A tryptophan in the C-terminal tail of a mobilization protein from Gluconobacter marks the site studied here, which also takes in the helices just before it. The binder is an antibody Fv, with residues numbered sequentially along each chain. All structures and outcomes are computational predictions, and none has been confirmed by experiment.

The target sequence, possibly a single domain, is: MAKVRKTLQEMIEEQEKKKEAVSNRLKALKAREATSEKKADTRRKVILGAMVMHMAQNDDAEAVSVLERALRQLTKERDREVFADWSWKADPNNE

The starting design is: VH: QVQLQQPGADLVRPGVSVKLSCKASGYEIIYHAMNWVKQRPGQGLEWIGMINHLTDFTRLSQKFKDKATLTVDKSSSTAYMQLSSPTSEDSAVYYCARGTRSIPGLLYWGQGTLVTVSA VL: DIVLTQSPASLTVSLGQRATISCRASKSLLKDGYNYLEWYQQKPGQPPKLLIYRASNLLSGIPARFSGSGSRTDFTLTINPVEADDVATYYCQQSYTLPLTFGGGTKLEIK

Structure prediction before any mutation:
């Protein structure tokens, strides 16, 4: 079979398809990177929260003050309800 | 020993606000939310609301939102519930109660205060 | 608000028999693998006493003849065998969400 010579329009269309494929691949890679960074940031928040709570459980006055102030800054009702029946200290006589 | 101490009775004139007390001992009052429960004679239990002084959280059931006000005084280890404009419908036993971190529900109860609103 | 419907309102049994009390919730009480329903016993002139938490967990110091079962919306308190000390009114309560709500109660009597 003889090779069919591509038209200029066919070559332009092929390059536009490649550009779109590269663009789509780049969007997917950027989404993966953003997800990885979000997971790392979430882990940092959990670790810091646990450490501040541990300090407050051991009567670190600055940690207690920070926790009390942070709790008063909560404005969303959904977030406030998470702390409705909560404290950073265990019940000394019943737990 | 965790104990919640309430006066046994309170005689109240209609329209004169009353402030019921619940003195906590055996734990630091701000570390556990305090709940208030109403029981009319021979009837069931009604949750009024709760207050967590530490987390600055207060919730009242809709029925009581204009009737009751909840406060805590850390220095006296006492929780309060104020009933505004009492009527005969407010004649009941009022309990304070609290839960624990690990057990949902109300583990510790006061003995209750019998409020009688004179006609 | 979650409505809890207890049945029966009154129950009379002989000593040594099984008593069964039902509590039905207007909404599923299942959250994160746990059913947030509690059972209380109340005797005249006394505050309620917690018996069972999260549907089936017997509180320390409560006799083993008390048991709780059920899931989602249908819950049962079983007393077996019934003893004279069990004469009381029993309430279910949901701890799933605020406002906390109680069932209407079931009065247990002995023949």
């Amino acid at each position: 079979m003889a090779k069919v010579r591509k038209t200029l329009q066919e070559m332009i269309e092929e390059q536009e398809k490649k550009k779109e494929a590269v663009s789509n691949r780049l969007k997917a890679l950027k989404a993966r990177e953003a997800t990885s960074e979000k997971k790392a940031d979430t882990r940092r928040k959990v670790i810091l929260g646990a450490m501040v709570m541990h300090m407050a459980q051991n009567d670190d006055a600055e940690a207690v003050s920070v926790l009390e102030r942070a709790l008063r800054q909560l404005t969303k009702e959904r977030d406030r309800e998470v702390f409705a029946d909560w404290s950073w200290k265990a019940d000394p006589n019943n737990e | 020993q965790v104990q919640l101490q309430q006066p046994g009775a309170d005689l109240v004139r209609p329209g004169v606000s009353v402030k019921l007390s619940c003195k906590a001992s055996g734990y630091e009052i701000i570390y556990h939310a305090m709940n208030w429960v109403k029981q009319r004679p021979g009837q069931g239990l009604e949750w009024i609301g709760m207050i967590n002084h530490l987390t600055d959280f207060t919730r009242l059931s809709q029925k009581f939102k204009d009737k009751a006000t909840l406060t805590v005084d850390k220095s006296s280890s006492t929780a309060y519930m104020q009933l505004s404009s009492p009527t005969s419908e407010d004649s009941a036993v009022y309990y304070c109660a609290r839960g624990t971190r690990s057990i949902p529900g109300l583990l510790y109860w006061g003995q209750g205060t019998l409020v009688t609103v004179s006609a | 608000d979650i409505v809890l419907t207890q049945s029966p309102a009154s129950l009379t049994v002989s000593l040594g028999q099984r008593a069964t009390i039902s509590c039905r919730a207007s909404k599923s009480l299942l959250k994160d693998g746990y059913n947030y329903l509690e059972w209380y016993q109340q005797k005249p002139g006394q505050p309620p006493k917690l018996l069972i938490y999260r549907a089936s967990n017997l509180l320390s110091g409560i006799p083993a003849r008390f048991s709780g079962s059920g899931s989602r919306t249908d819950f049962t308190l079983t007393i077996n065998p019934v003893e004279a000390d069990d004469v009381a009114t029993y309430y279910c309560q949901q701890s799933y969400t605020l406002p906390l709500t109680f069932g209407g109660g079931t009065k247990l009597e002995i023949k």

In the starting model, heavy CDR-H2 lies against the target from Leu71 to Trp88, while CDR-H1 and CDR-H3 meet the tail. Each round edits the parent sequence, the best design up to that point.

The first round, heavy Y31H in CDR-H1, is predicted to strengthen binding. Tyr31 rests against target Trp88 and Lys89 and hydrogen-bonds to Ser87 through its own backbone. Histidine keeps the packing and bonds to Ser87 with its side chain, suggesting that a smaller polar ring suits this spot. The edit enters the parent sequence.

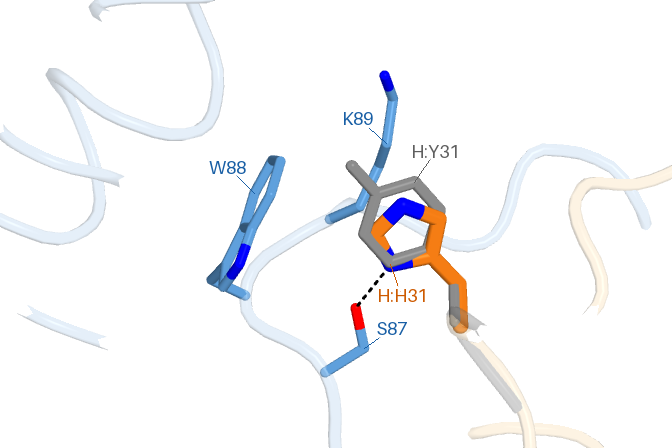
Heavy Y31H is shown beside Ser87, Trp88 and Lys89, with the old side chain gray, the new one orange and target residues blue. Throughout, dashed lines are the polar contacts of just the one model drawn; the discussion ignores those that don't recur across predictions.

Heavy H31F+F57L+R59G+S102M brings a large predicted loss. The edits remove the histidine that bonds to target Ser87, the ring lying on Arg80, Glu81 and Ala84, and the salt bridges to Glu77 and Glu81. The complex cannot be modelled reliably, so no single edit can be blamed, and the parent stands.

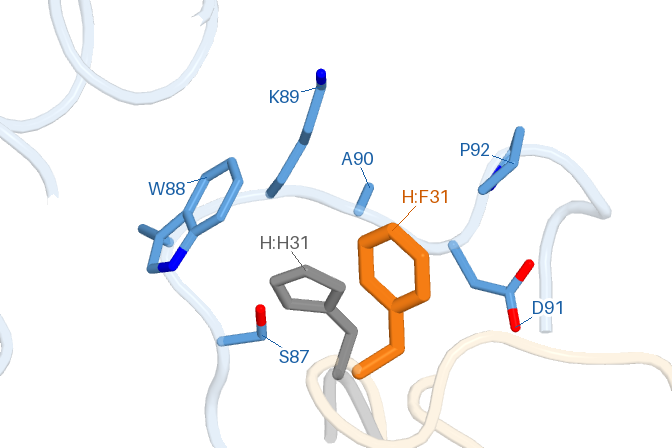
Heavy H31F is shown with the target stretch from Ser87 to Pro92.

With heavy H32N+T100P+Y108Q and light L98V, predicted binding is far weaker. In the parent, heavy His32, Thr100 and Tyr108 hydrogen-bond to target Asp91, Asn94 and the Asn93 backbone, respectively. Disturbing them together may release the tail, but the variant's placement is too uncertain to tell. It is discarded.

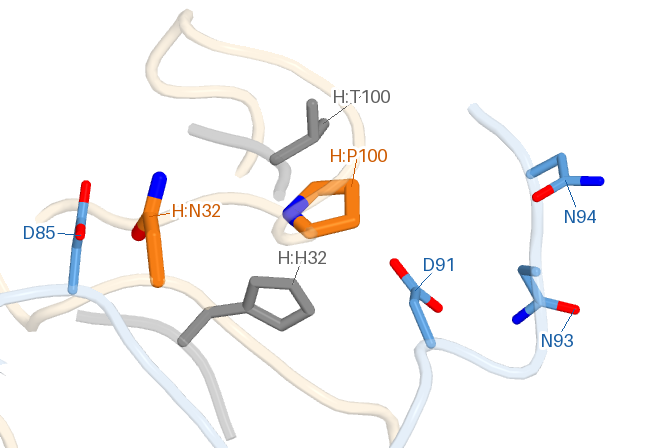
Heavy H32N+T100P is shown near target Asp85, Asp91, Asn93 and Asn94.

Heavy R101Y, in CDR-H3, is predicted to impair binding and is dropped. Arginine donates a hydrogen bond to the backbone of target Lys89, whereas tyrosine only grazes Trp86 and Asp91. A rigid ring probably cannot follow the tail as the long, flexible side chain does.

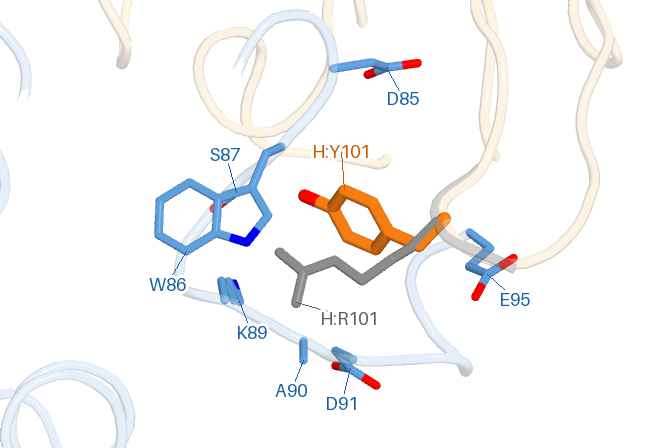
Heavy R101Y is shown with target residues including Trp86, Lys89 and Asp91.

Heavy G26S, in CDR-H1, is expected to give a weaker binder. The backbone bond from Gly26 to target Asn93 disappears, serine finds no lasting partner, and heavy His31 loses Ser87. Glycine may allow a loop shape that serine disfavors, and it is retained.

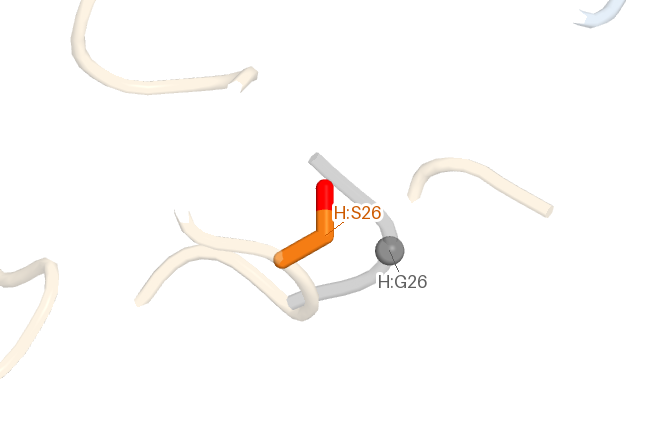
Heavy G26S is shown with the old binder laid onto the new pose and no target residue close enough to draw.

The next round combines heavy T55M+T100S+L106P with light L59K, for a predicted gain. In CDR-H2, Met55 gives up threonine's bond to the target Phe83 backbone and its contact with Trp86, but keeps Leu71 and Phe83 and adds Arg80 and Ala84, a largely nonpolar surface suited to methionine. Light Lys59 in CDR-L2 forms a salt bridge with Glu95, where leucine made no steady contact. Heavy Ser100 loses the bond to Asn94, and Pro106 stays off the target. The binder also shifts, with heavy His31 now bonding to Glu68. Credit cannot be divided, and all the edits are carried forward.

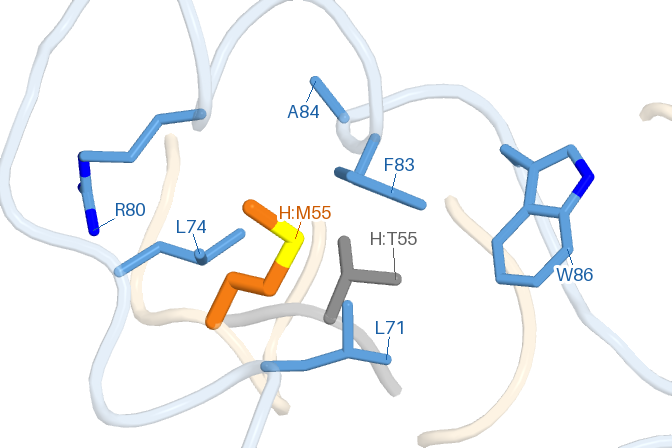
Heavy T55M is shown among target Leu71, Leu74, Arg80, Phe83, Ala84 and Trp86.

Heavy S102Y, in CDR-H3, is predicted to improve binding. Serine only brushes target Asn94 and Glu95, while tyrosine lies against both and reaches Ala90. The broad ring probably gives the end of the tail a surface to settle on, and it joins the parent sequence.

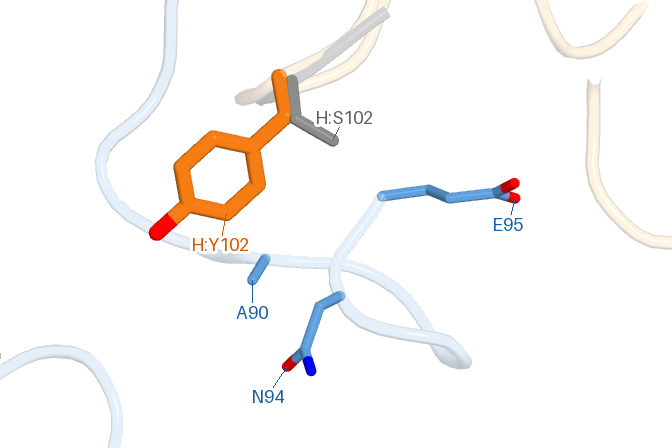
Heavy S102Y is shown with target Ala90, Asn94 and Glu95.

Light Y34K leaves predicted binding essentially unchanged. Neither side chain at this CDR-L1 position holds a steady contact with the target, so the added charge has no evident partner. Tyrosine stays.

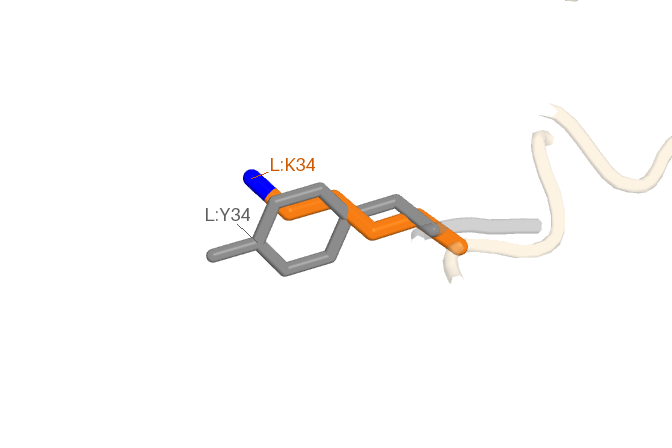
Light Y34K is shown with no target residue near enough to draw.

Predicted binding is stronger with light K59R+P99S. Arginine preserves the salt bridge to target Glu95, and position 99 in CDR-L3 makes no steady contact before or after. Nearby, light Leu98 now packs against Glu81 and Ala84 and heavy Leu107 against Glu95, although light Ser60 loses its bond to Glu95. The benefit may therefore be indirect. Both edits are kept.

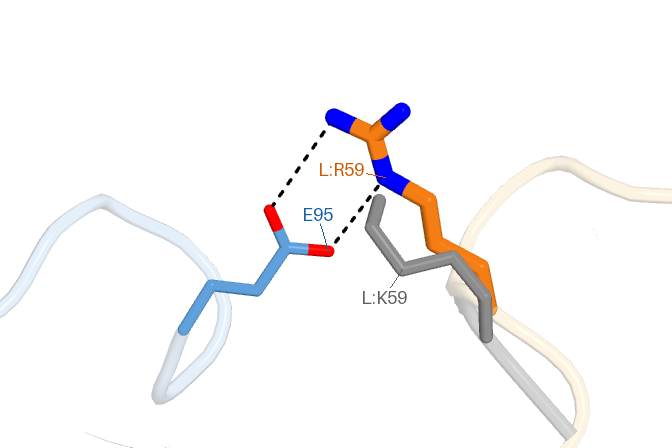
Light K59R is shown beside target Glu95.

Light R59H+S60G makes little difference to predicted binding. Histidine trades the Glu95 salt bridge for a hydrogen bond to target Asn94, and glycine gives up serine's contact with Asn93. New bonds from heavy Ser100 and Arg101 to Glu95 may compensate. The parent is unchanged.

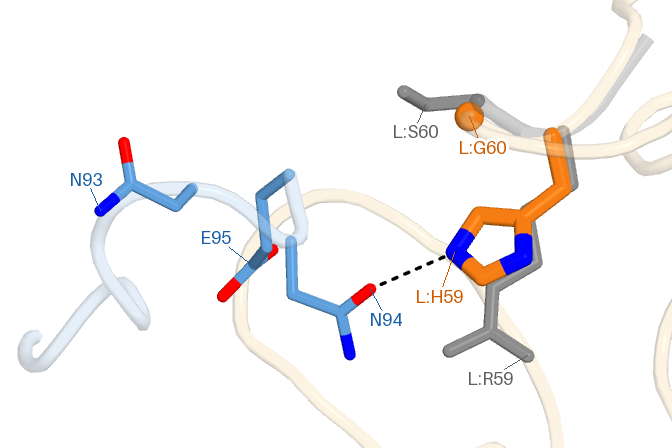
Light R59H+S60G is shown with target Asn93, Asn94 and Glu95.

Heavy R101I is predicted to weaken binding. Arginine by now runs along target Ser87 to Ala90 and bonds to the Trp88 backbone, while its own backbone pairs with that of Glu95. Isoleucine keeps only the packing on Trp88 and Ala90. As with tyrosine, the loss suggests that reach and backbone bonding both matter, and arginine remains.

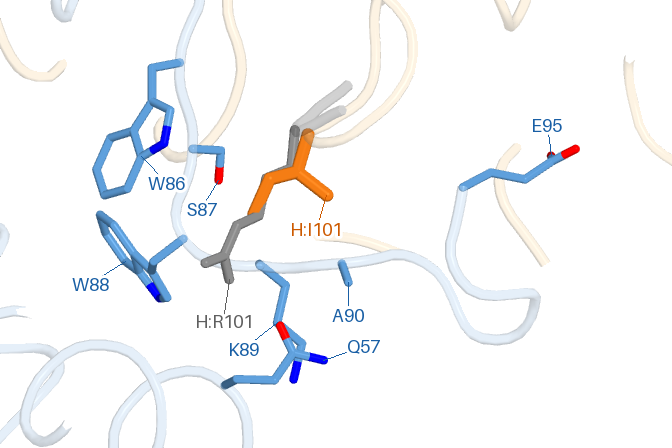
Heavy R101I is shown with target residues including Ser87, Trp88, Lys89, Ala90 and Glu95.

Heavy F57Y+R59K+Y102S+Y108S is expected to be a much weaker binder and is set aside. Tyr57 gains a hydrogen bond to target Glu77 but leaves Glu81, and Lys59 bridges only to Glu81. The serines surrender most of the ring contacts with Ala90, Asp91, Asn94 and Glu95. Both ends of the interface thin out, so the cause may be shared.

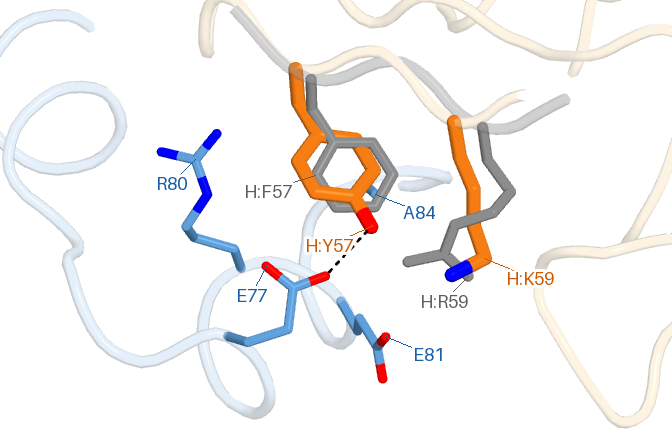
Heavy F57Y+R59K is shown with target Glu77, Arg80, Glu81 and Ala84.

Heavy S100Y gives a predicted loss. The small CDR-H3 serine sits loosely near target Asp85, Asp91 and Glu95. Tyrosine reaches Asn94, but heavy His32 loses its hydrogen bonds to Ser87 and the Lys89 backbone, suggesting that the added bulk displaces the tail. Serine is kept.

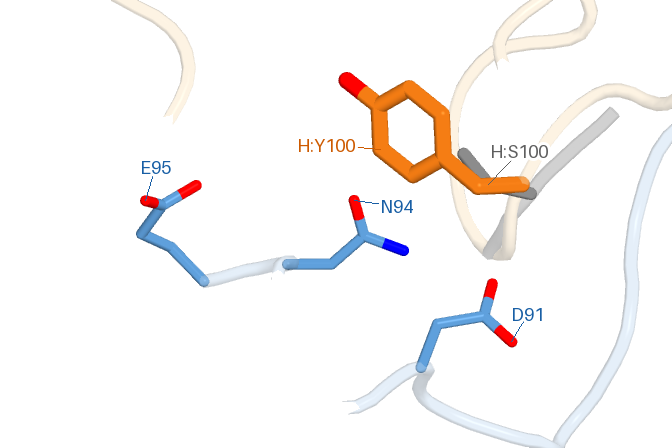
Heavy S100Y is shown near target Asp91, Asn94 and Glu95.

Heavy R59S is predicted to weaken binding sharply. Serine is too short and lacks the charge to replace the salt bridges to target Glu77 and Glu81. The binder moves, and heavy His31 loses its bond to Glu68. This single edit points to Arg59 as an anchor, in keeping with the large losses in the sets containing glycine or lysine here. The parent stands.

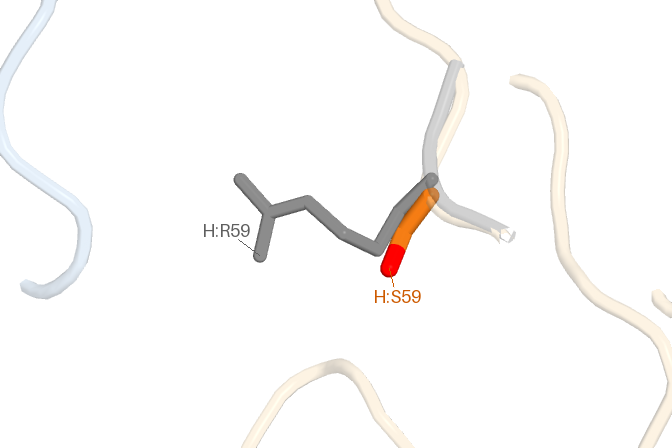
Heavy R59S is shown with the old binder laid onto the new pose and no target residue within drawing range.

For heavy M55I with light R59L, predicted binding is weaker. Isoleucine touches the same target residues as methionine, but the backbone bonds from heavy positions 55 and 56 to Arg80 vanish. Light Leu59 cannot pair with Glu95. Either change could be responsible, and neither is adopted.

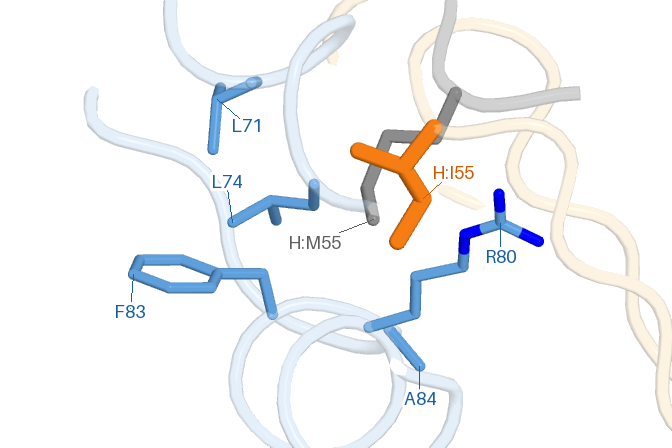
Heavy M55I is shown among target Leu71, Leu74, Arg80, Phe83 and Ala84.

Heavy H31Y+M55V+Y102G+P106L is predicted to impair binding and is rejected. Tyr31 preserves histidine's contacts with target Glu68, Ser87 and Trp88, and Leu106, like proline, stays off the target. The likelier costs are the shorter Val55, which no longer packs on Arg80 and Ala84, and Gly102, which abandons Ala90, Asn94 and Glu95.

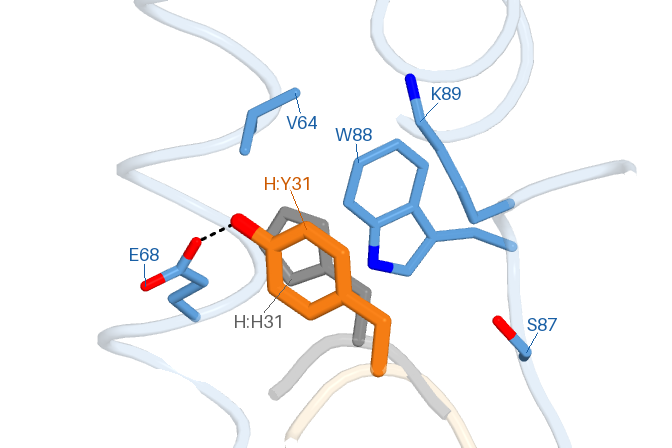
Heavy H31Y is shown with target Val64, Glu68, Ser87, Trp88 and Lys89.

Heavy H31Y+M55V+D56N+Y102S yields a predicted loss. Tyr31 again keeps its partners, and Asn56 retains the backbone bond to target Arg80. However, the packing of Val55 shrinks to Leu71, Ser102 only skims the tail, and heavy Arg59 loses Glu77. These losses plausibly add up, and the parent is retained.

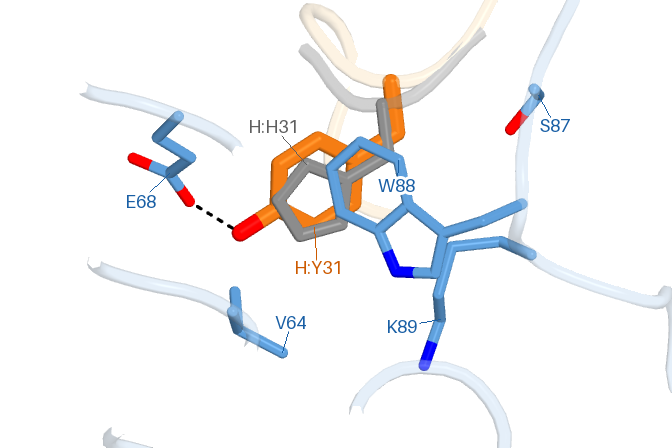
Heavy H31Y is shown amid target Val64, Glu68 and Ser87 to Lys89.

Heavy I30V, in CDR-H1, has no appreciable effect on predicted binding. Isoleucine only grazes target Glu68 and Arg72, so the shorter valine has little to lose. The edit is not taken up.

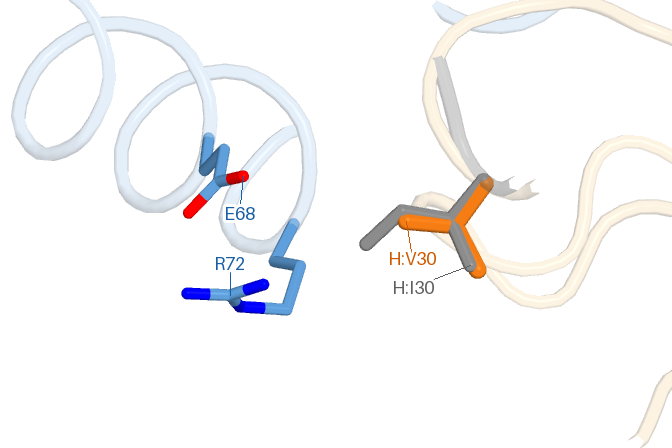
Heavy I30V is shown near target Glu68 and Arg72.

The best design overall carries heavy Y31H+T55M+T100S+S102Y+L106P and light L59R+P99S. Its interface is modelled with confidence, and it is predicted to bind far more strongly than the starting design.

Its sequence is: VH: QVQLQQPGADLVRPGVSVKLSCKASGYEIIHHAMNWVKQRPGQGLEWIGMINHLMDFTRLSQKFKDKATLTVDKSSSTAYMQLSSPTSEDSAVYYCARGSRYIPGPLYWGQGTLVTVSA VL: DIVLTQSPASLTVSLGQRATISCRASKSLLKDGYNYLEWYQQKPGQPPKLLIYRASNLRSGIPARFSGSGSRTDFTLTINPVEADDVATYYCQQSYTLSLTFGGGTKLEIK

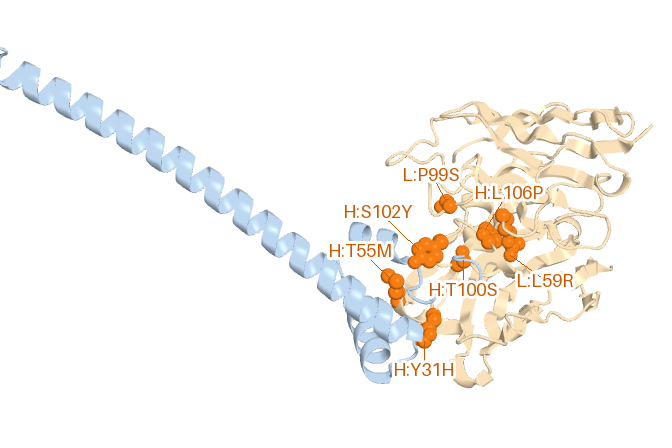
The final complex is shown with the target pale blue, the binder pale orange and side chains that differ from the start as orange spheres.

On the helical side of this target, the predictions favor arginine at heavy 59 to span Glu77 and Glu81. Beside it, heavy Phe57 and a long nonpolar side chain at heavy 55 cover Leu71, Arg80, Phe83 and Ala84, though neither was tested alone. Along the tail, they favor histidine at heavy 31, arginine at heavy 101 to bond to the backbone around Trp88, and tyrosine at heavy 102 against Ala90, Asn94 and Glu95. Heavy His32 and Arg98 complete this hold at Ser87, Lys89 and Asp91. Light 59 appears best served by a side chain able to bond to Asn94 or Glu95, whether charged or simply polar. The predictions argue against replacing heavy Arg59, Arg101 or Gly26, putting a bulky ring at heavy 100, or shortening heavy 55 and 102 together.